User: The target is nitrogen regulatory protein P-II from Maricaulaceae.

Target sequence: MARTVRKKLIAIVETPHLKRLIDLFRQCGVTGFTVLEGREGSGLGGDWTREDVLDATEMKVVLSVMKPETAEKVFELAEPFFARYPGIIYAHDVEVVRGERF

Starting minibinder sequence: SIHVRFTNSNITIDRYSDGSYTFELRRRVLGMLFVFRGKARNEEELIRVQVRALQLIKLFAKRLRVARVDIDLSVDDDGNIRARVRPSDELHH

The two are predicted to dock like this:
């Protein structure tokens, strides 16, 4: 199978909840993921937000590529998690190519 | 045109053929409905704007007591996130 469709899953959570999310990923059989710092750039837009530079809640971004059926399990288990804790989870299709071709 | 859409009760994300994105995030917190709308030129910007939206929910939930808050988010040419907050009585812009 040279090219297949996979799900690229993106999750954004507050730092204190990251471990619980990672545990959920592992329960679903997700073995590979990348965690990035979820900091925005400096500066808030104009008069419509407060003028102060705000102490923002520290966020983490989790990226993972997985089989579609694995992603379905993740969404199922994560539904109650994101009902309780602020965050975002979504996915879109990507095509992956094996790196050992030739 | 829209190339790919992801949507559920809390978020809608559209990816366009030119690689850009729009999103709408809907979250009810403490009886207030927060609606964020954003545009991003690429996925990196989309993620940054989404992070900022989540941070703004927590900030505004501590300080506002309104039925609904609409926030437009964008990234300017220098890479800074800009927000325009529209209270519920200004939703028709």
């Amino acid at each position: 199978m040279a090219r297949t469709v996979r799900k690229k899953l993106i999750a954004i959570v507050e730092t204190p909840h990251l471990k619980r999310l990672i545990d959920l990923f592992r329960q679903c059989g997700v073995t590979g993921f990348t965690v990035l710092e979820g900091r925005e750039g400096s500066g808030l837009g104009g008069d419509w937000t407060r003028e102060d530079v705000l102490d923002a809640t520290e966020m983490k971004v989790v990226l993972s590529v997985m089989k579609p059926e694995t992603a379905e399990k993740v969404f199922e288990l994560a539904e109650p998690f994101f009902a309780r804790y602020p965050g975002i989870i979504y996915a879109h299709d990507v095509e992956v190519v094996r790196g050992e071709r030739f | 045109s829209i190339h790919v859409r992801f949507t559920n009760s809390n978020i809608t994300i559209d990816r366009y053929s030119d690689g850009s994105y729009t999103f709408e995030l809907r979250r009810r917190v403490l009886g207030m409905l927060f609606v964020f709308r954003g545009k991003a030129r690429n996925e990196e910007e989309l993620i940054r704007v989404q992070v900022r939206a989540l941070q703004l929910i927590k900030l505004f939930a501590k300080r506002l007591r309104v039925a609904r808050v609409d926030i437009d988010l964008s990234v300017d040419d220098d890479g800074n996130i800009r927000a325009r907050v529209r209270p519920s009585d200004e939703l028709h812009h």

Reply: All structures and binding outcomes discussed here are computed predictions, not measurements.

User: In the first round, what does Y21R/E43P do to the binder?

Reply: It ranks far lower than the start, which remains the baseline. Binder E43 in helix 1 originally forms a salt bridge with target K8 and a hydrogen bond with target H92, which binder Y21 in strand 3 grazes. The variant cannot be placed reliably. Proline removes the charge and may disturb the helix, but either replacement could be responsible.

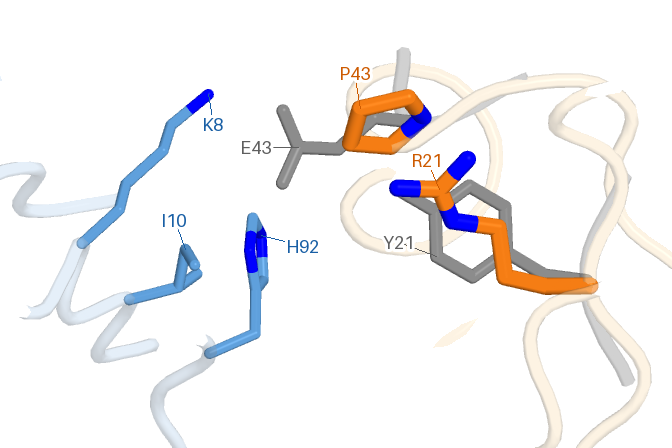
Y21R/E43P is laid onto the earlier pose near target K8, I10 and H92, with old side chains gray, new ones orange and target residues blue. The close-ups each come from a single predicted structure, whose polar contacts are dashed; the text counts only contacts that most of the models share.

User: What about S9Q in strand 2?

Reply: Predicted affinity is essentially unchanged, so the baseline stays. Neither serine nor the longer glutamine keeps a hold on the target in this design.

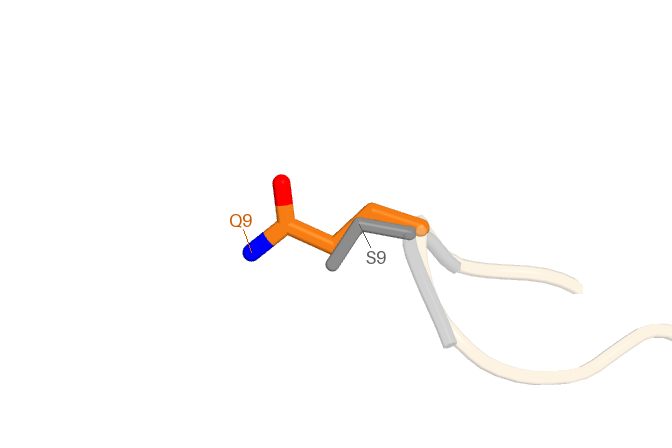
The binder is shown around S9Q, with no target residue close enough to draw.

User: And R65E/D70E?

Reply: The pair ranks level with the baseline and is set aside. Binder positions 65, in a loop, and 70, in strand 5, make no lasting contact before or after, which may explain why even a charge reversal is tolerated.

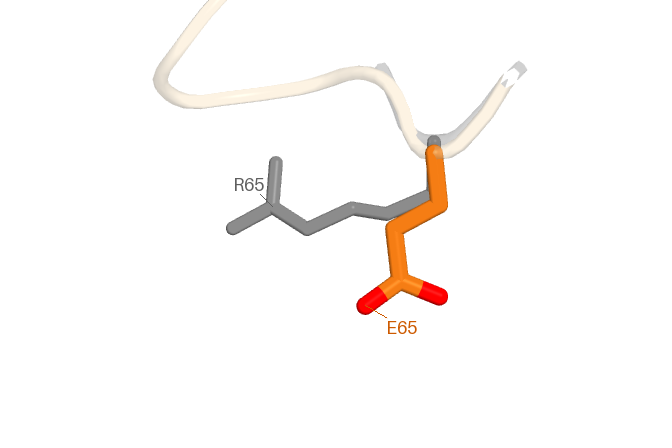
R65E appears with no target residue nearby.

User: How does R27Q/I47V fare?

Reply: The modelled interface is about as good as before, and neither replacement is kept. In strand 3, binder residue 27 trades a hydrogen bond to the backbone of target G87 for contact with target P86. In helix 1, the smaller valine still reaches target V61.

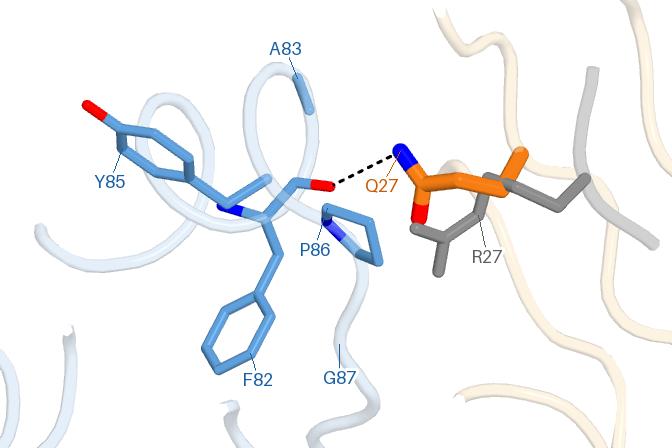
R27Q is shown beside target F82, A83, Y85, P86 and G87.

User: What happens with A83I/R84E in strand 6?

Reply: No real change in affinity is expected, and the baseline holds. Binder A83 skims target G45 and W48, whereas isoleucine rests against target L44, with no evident benefit. Binder position 84 does not engage the target with either charge.

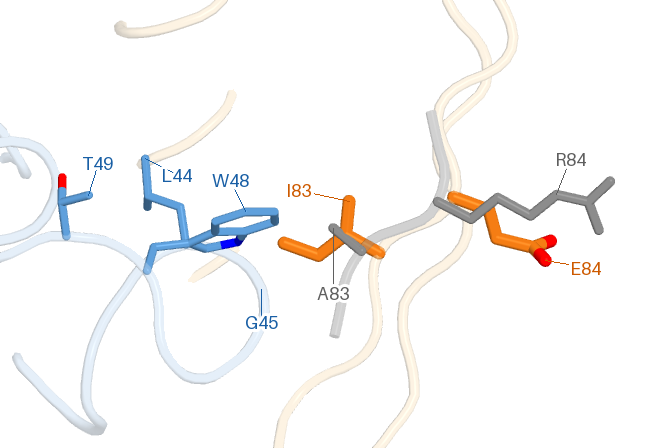
A83I/R84E is drawn with target L44, G45, W48 and T49.

User: What about Q50Y/V51L in helix 1?

Reply: This is predicted to destabilize the complex severely and is dropped. Binder Q50 lies against target I12, I88 and Y90 and hydrogen-bonds to that tyrosine, while binder V51 fits against target I12, G38 and M59. The variant has no dependable placement. Larger side chains may overcrowd this mostly hydrophobic patch, though their effects cannot be separated.

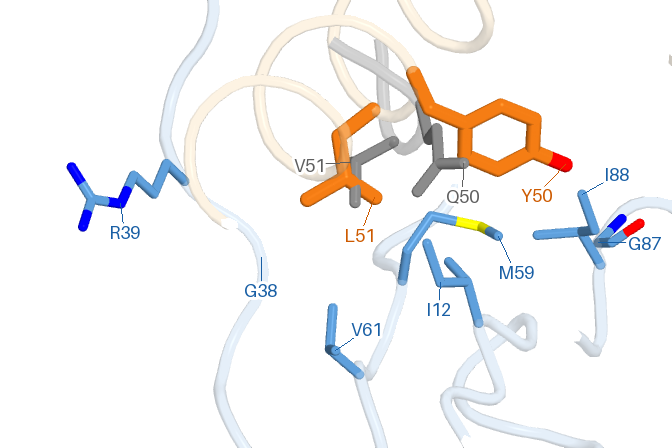
Q50Y/V51L is shown among target I12, G38, M59, V61 and I88.

User: How does R27P/L54Q compare?

Reply: Predicted affinity is far lower, so the baseline is unchanged. Binder R27 bonds to the backbone of target G87, and binder L54 in helix 1 nestles among target I12, M59, G87 and I88. How the variant would dock is uncertain. Proline could disrupt strand 3, and glutamine puts a polar group in a greasy site.

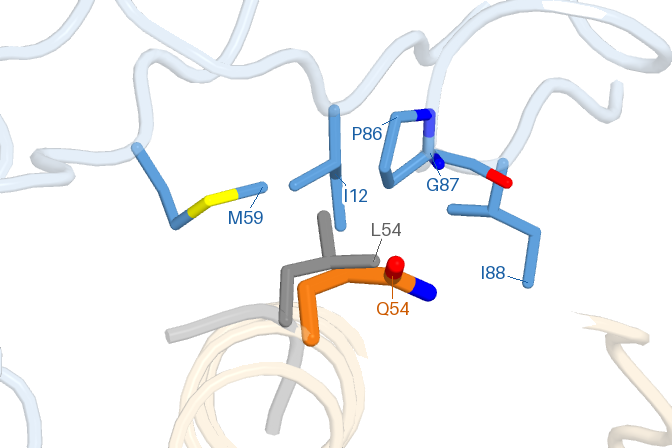
L54Q is drawn with target I12, M59, P86, G87 and I88.

User: What does V29Y in strand 3 do?

Reply: The modelled interface improves, and V29Y joins the baseline. Valine has no consistent partner, but tyrosine reaches target P86, and aromatic rings often stack well against proline. Contacts shift elsewhere too: binder N8 gains a hydrogen bond to the backbone of target I89, and binder I11 moves from target I88 to Y90.

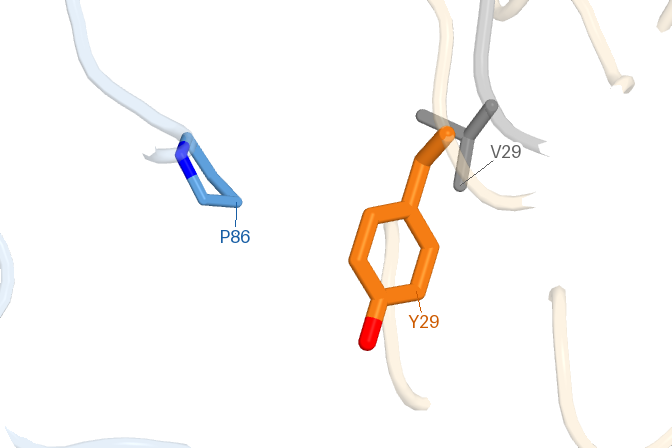
V29Y is shown next to target P86.

User: On that baseline, what about L25K/K62R?

Reply: It is expected to reduce affinity sharply and is rejected. Binder L25 in strand 3 leans on target I88, which lysine only brushes. In helix 1, binder residue 62 loses its faint contact with target D55, and binder Q50 lets go of target Y90. A charge beside the hydrophobic patch is a plausible cause, but L25K is not tested alone.

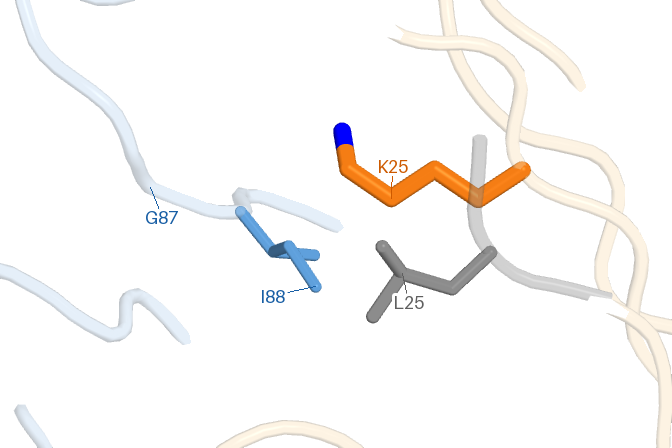
L25K appears beside target G87 and I88.

User: And Q50L/R52K in helix 1?

Reply: This ranks about even with the baseline and is not adopted. Binder L50 gives up the hydrogen bond to target Y90 but still touches it and target I88, and adds target I12. Binder K52 keeps target L44 and adds target E40. Hydrophobic contact may compensate for the missing bond.

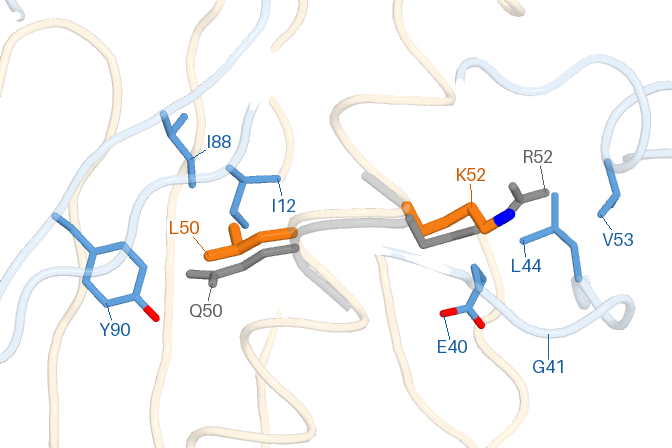
Q50L/R52K is shown with target I12, E40, L44, I88 and Y90.

User: What comes of I47M/F60V?

Reply: Predicted affinity hardly moves, and the baseline stands. In helix 1, binder residue 47 exchanges firm contact with target V61 for glancing contact with target I12, V61, L63 and Y90. Binder residue 60 meets target W48 either way, so its ring seems dispensable.

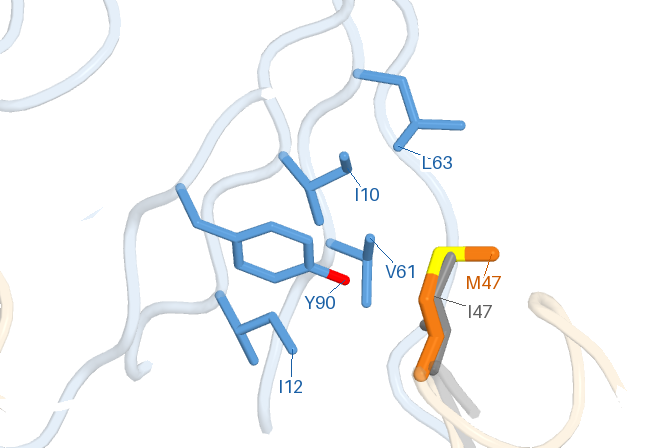
I47M is drawn among target I10, I12, V61, L63 and Y90.

User: How about E43D/F60M, in the same helix?

Reply: The complex is predicted to be about equally stable, so neither is retained. Binder D43 preserves the salt bridge with target K8 but loses the hydrogen bond to target H92, suggesting that the charge matters more. Binder M60 still reaches target W48.

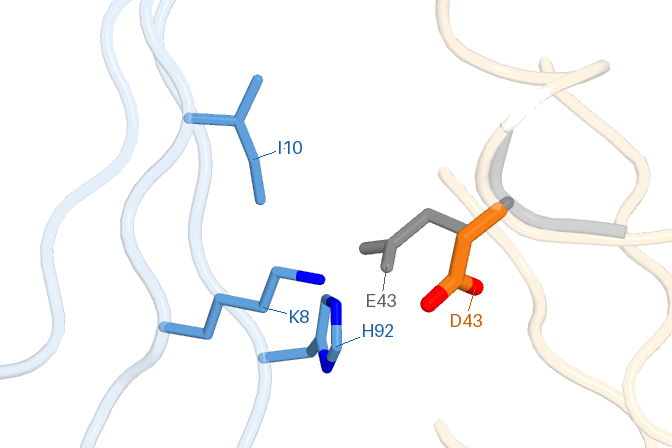
E43D is shown near target K8, I10 and H92.

User: What does the round with R15S/L54Q show?

Reply: The modelled interface deteriorates, and the pair is discarded. Binder Q54 hydrogen-bonds to the backbone of target G87 but loses leucine's contact with target I12 and I88, and the bond from binder Q50 to target Y90 disappears. Binder residue 15 in strand 2 loses only a light touch on target H92. Both variants carrying L54Q rank lower, which points toward a need for hydrophobic packing there without proving it.

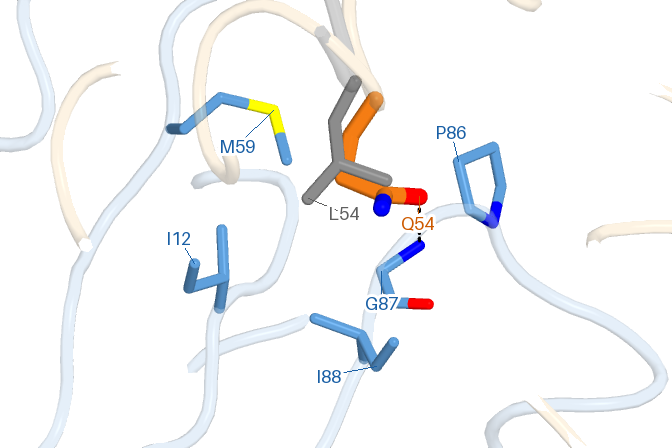
L54Q appears among target I12, M59, P86, G87 and I88.

User: What about the loop replacements S17E/V66A?

Reply: The pair ranks higher and is carried into the baseline. Neither position engages the target before or after, so direct contacts do not explain the gain. Elsewhere, binder I2 and V4 in strand 1 settle against target Y90 as binder F6 and I11 leave it.

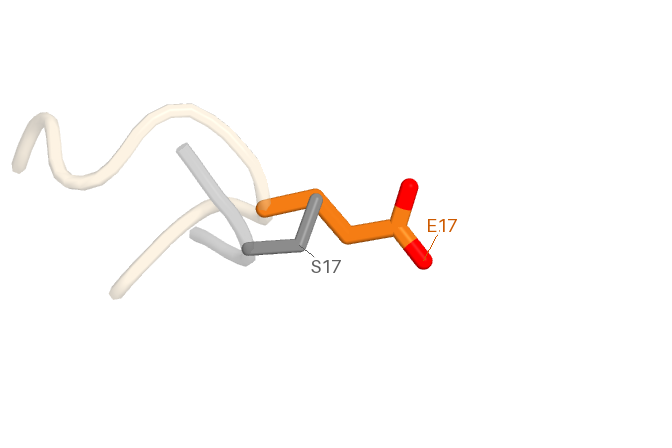
S17E is shown with no target residue within drawing range.

User: How does S9Q/I11L in strand 2 do?

Reply: It is expected to enhance affinity, and both replacements enter the baseline. Binder Q9 hydrogen-bonds to the backbone of target G87, where serine has no partner, and binder residue 11 switches from target I88 to Y90. Binder R48 also gains a salt bridge with target E40. S9Q alone is neutral in the starting design, so the benefit may come from leucine, the combination or the changed background.

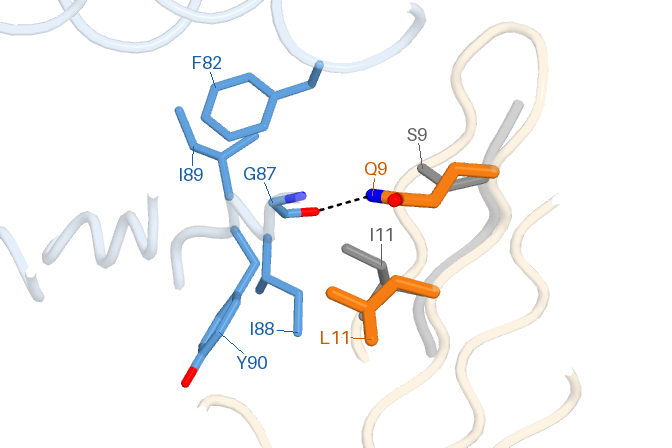
S9Q/I11L is drawn with target F82, G87, I88, I89 and Y90.

User: And R48L in helix 1?

Reply: Predicted affinity is much the same, and arginine stays. Leucine forfeits the salt bridge with target E40 and merely grazes target R39. That bridge apparently adds little, as is common for charge pairs exposed to water.

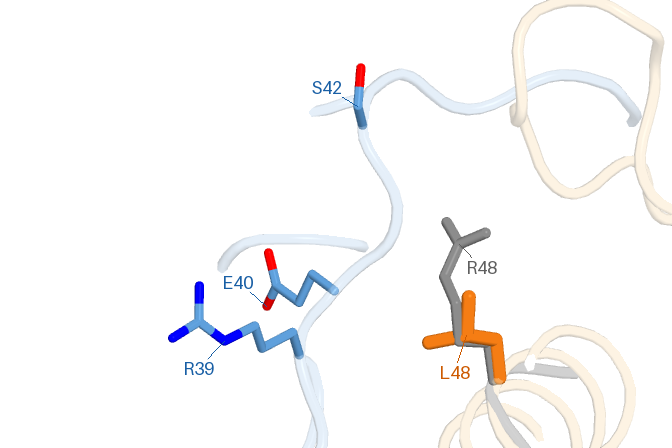
R48L is shown beside target R39, E40 and S42.

User: What does V4I in strand 1 change?

Reply: It ranks alongside the baseline and is not taken up. Both branched side chains sit against target F75 and Y90, so the extra carbon seems to fit without adding much.

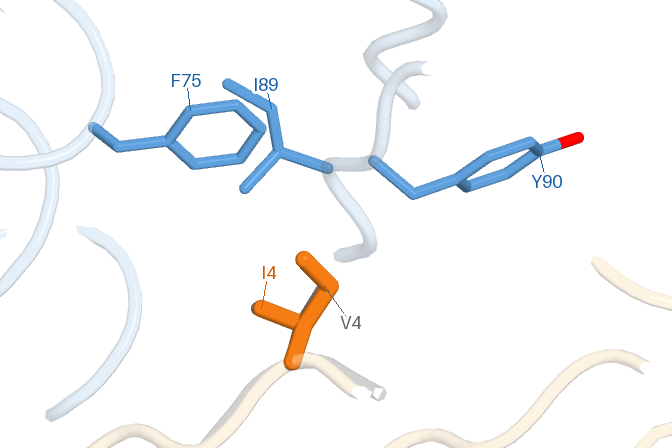
V4I appears with target F75, I89 and Y90.

User: What about L11A in strand 2?

Reply: The modelled interface deteriorates greatly, so leucine remains. Alanine no longer reaches target Y90. Binder I2 and V4 also leave that ring, while binder F6 moves onto it. Leucine's bulk probably helps organize the hydrophobic cluster around this tyrosine.

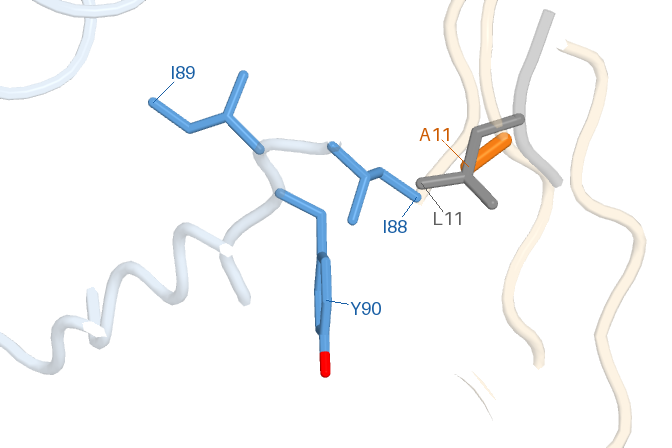
L11A is shown near target I88, I89 and Y90.

User: How does R52I in helix 1 fare?

Reply: It is predicted to destabilize the complex and is not kept. Isoleucine retains arginine's contact with target W48 and adds target E40 and L44, so local contacts do not account for the loss. Farther away, binder I2 and V4 come off target Y90, which may be the real cost.

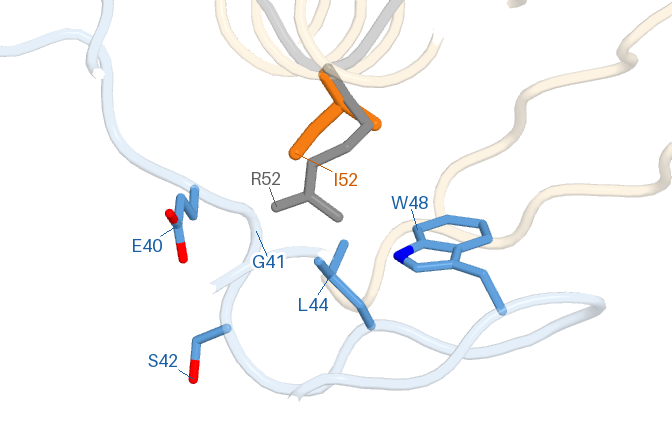
R52I is drawn with target E40, G41, S42, L44 and W48.

User: Which design is best overall?

Reply: The one carrying S9Q/I11L/S17E/V29Y/V66A ranks far higher than the start, and its interface is predicted with confidence.

Final sequence: SIHVRFTNQNLTIDRYEDGSYTFELRRRYLGMLFVFRGKARNEEELIRVQVRALQLIKLFAKRLRAARVDIDLSVDDDGNIRARVRPSDELHH

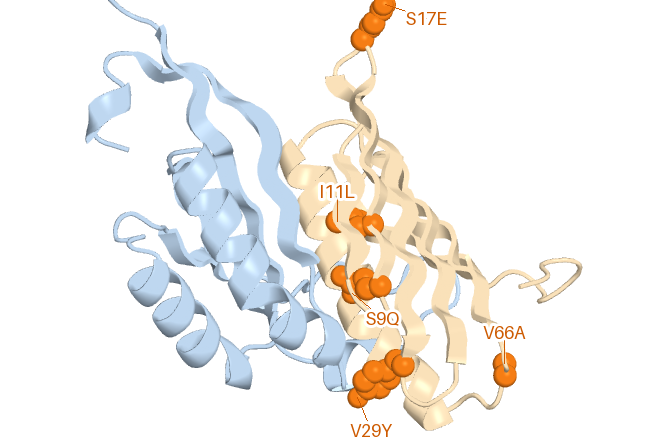
The whole final complex shows the target in pale blue, the binder in pale orange and side chains that differ from the start as orange spheres.

User: What does this target want from a binder?

Reply: The predictions favor a hydrophobic center, with binder V51 and L54 against target I12 and M59, and binder L25 against target I88. Beside it, they favor aliphatic side chains at binder positions 2, 4, 11 and 13 around target Y90, and tyrosine at binder position 29 against target P86. Binder position 50 accepts glutamine or leucine, while 47 and 60 tolerate several hydrophobic shapes.

Among polar residues, the favored design keeps an acid at binder position 43 facing target K8, arginine at 52 beside target W48, and glutamine at 9 bonding to the backbone of target G87.

The clearest things to avoid in the binder are alanine at 11 and isoleucine at 52, each of which lowers predicted affinity alone. Paired replacements also argue, less directly, against polar side chains at 25 and 54, added bulk at 50 and 51 together, and proline within the contacting helix or strands.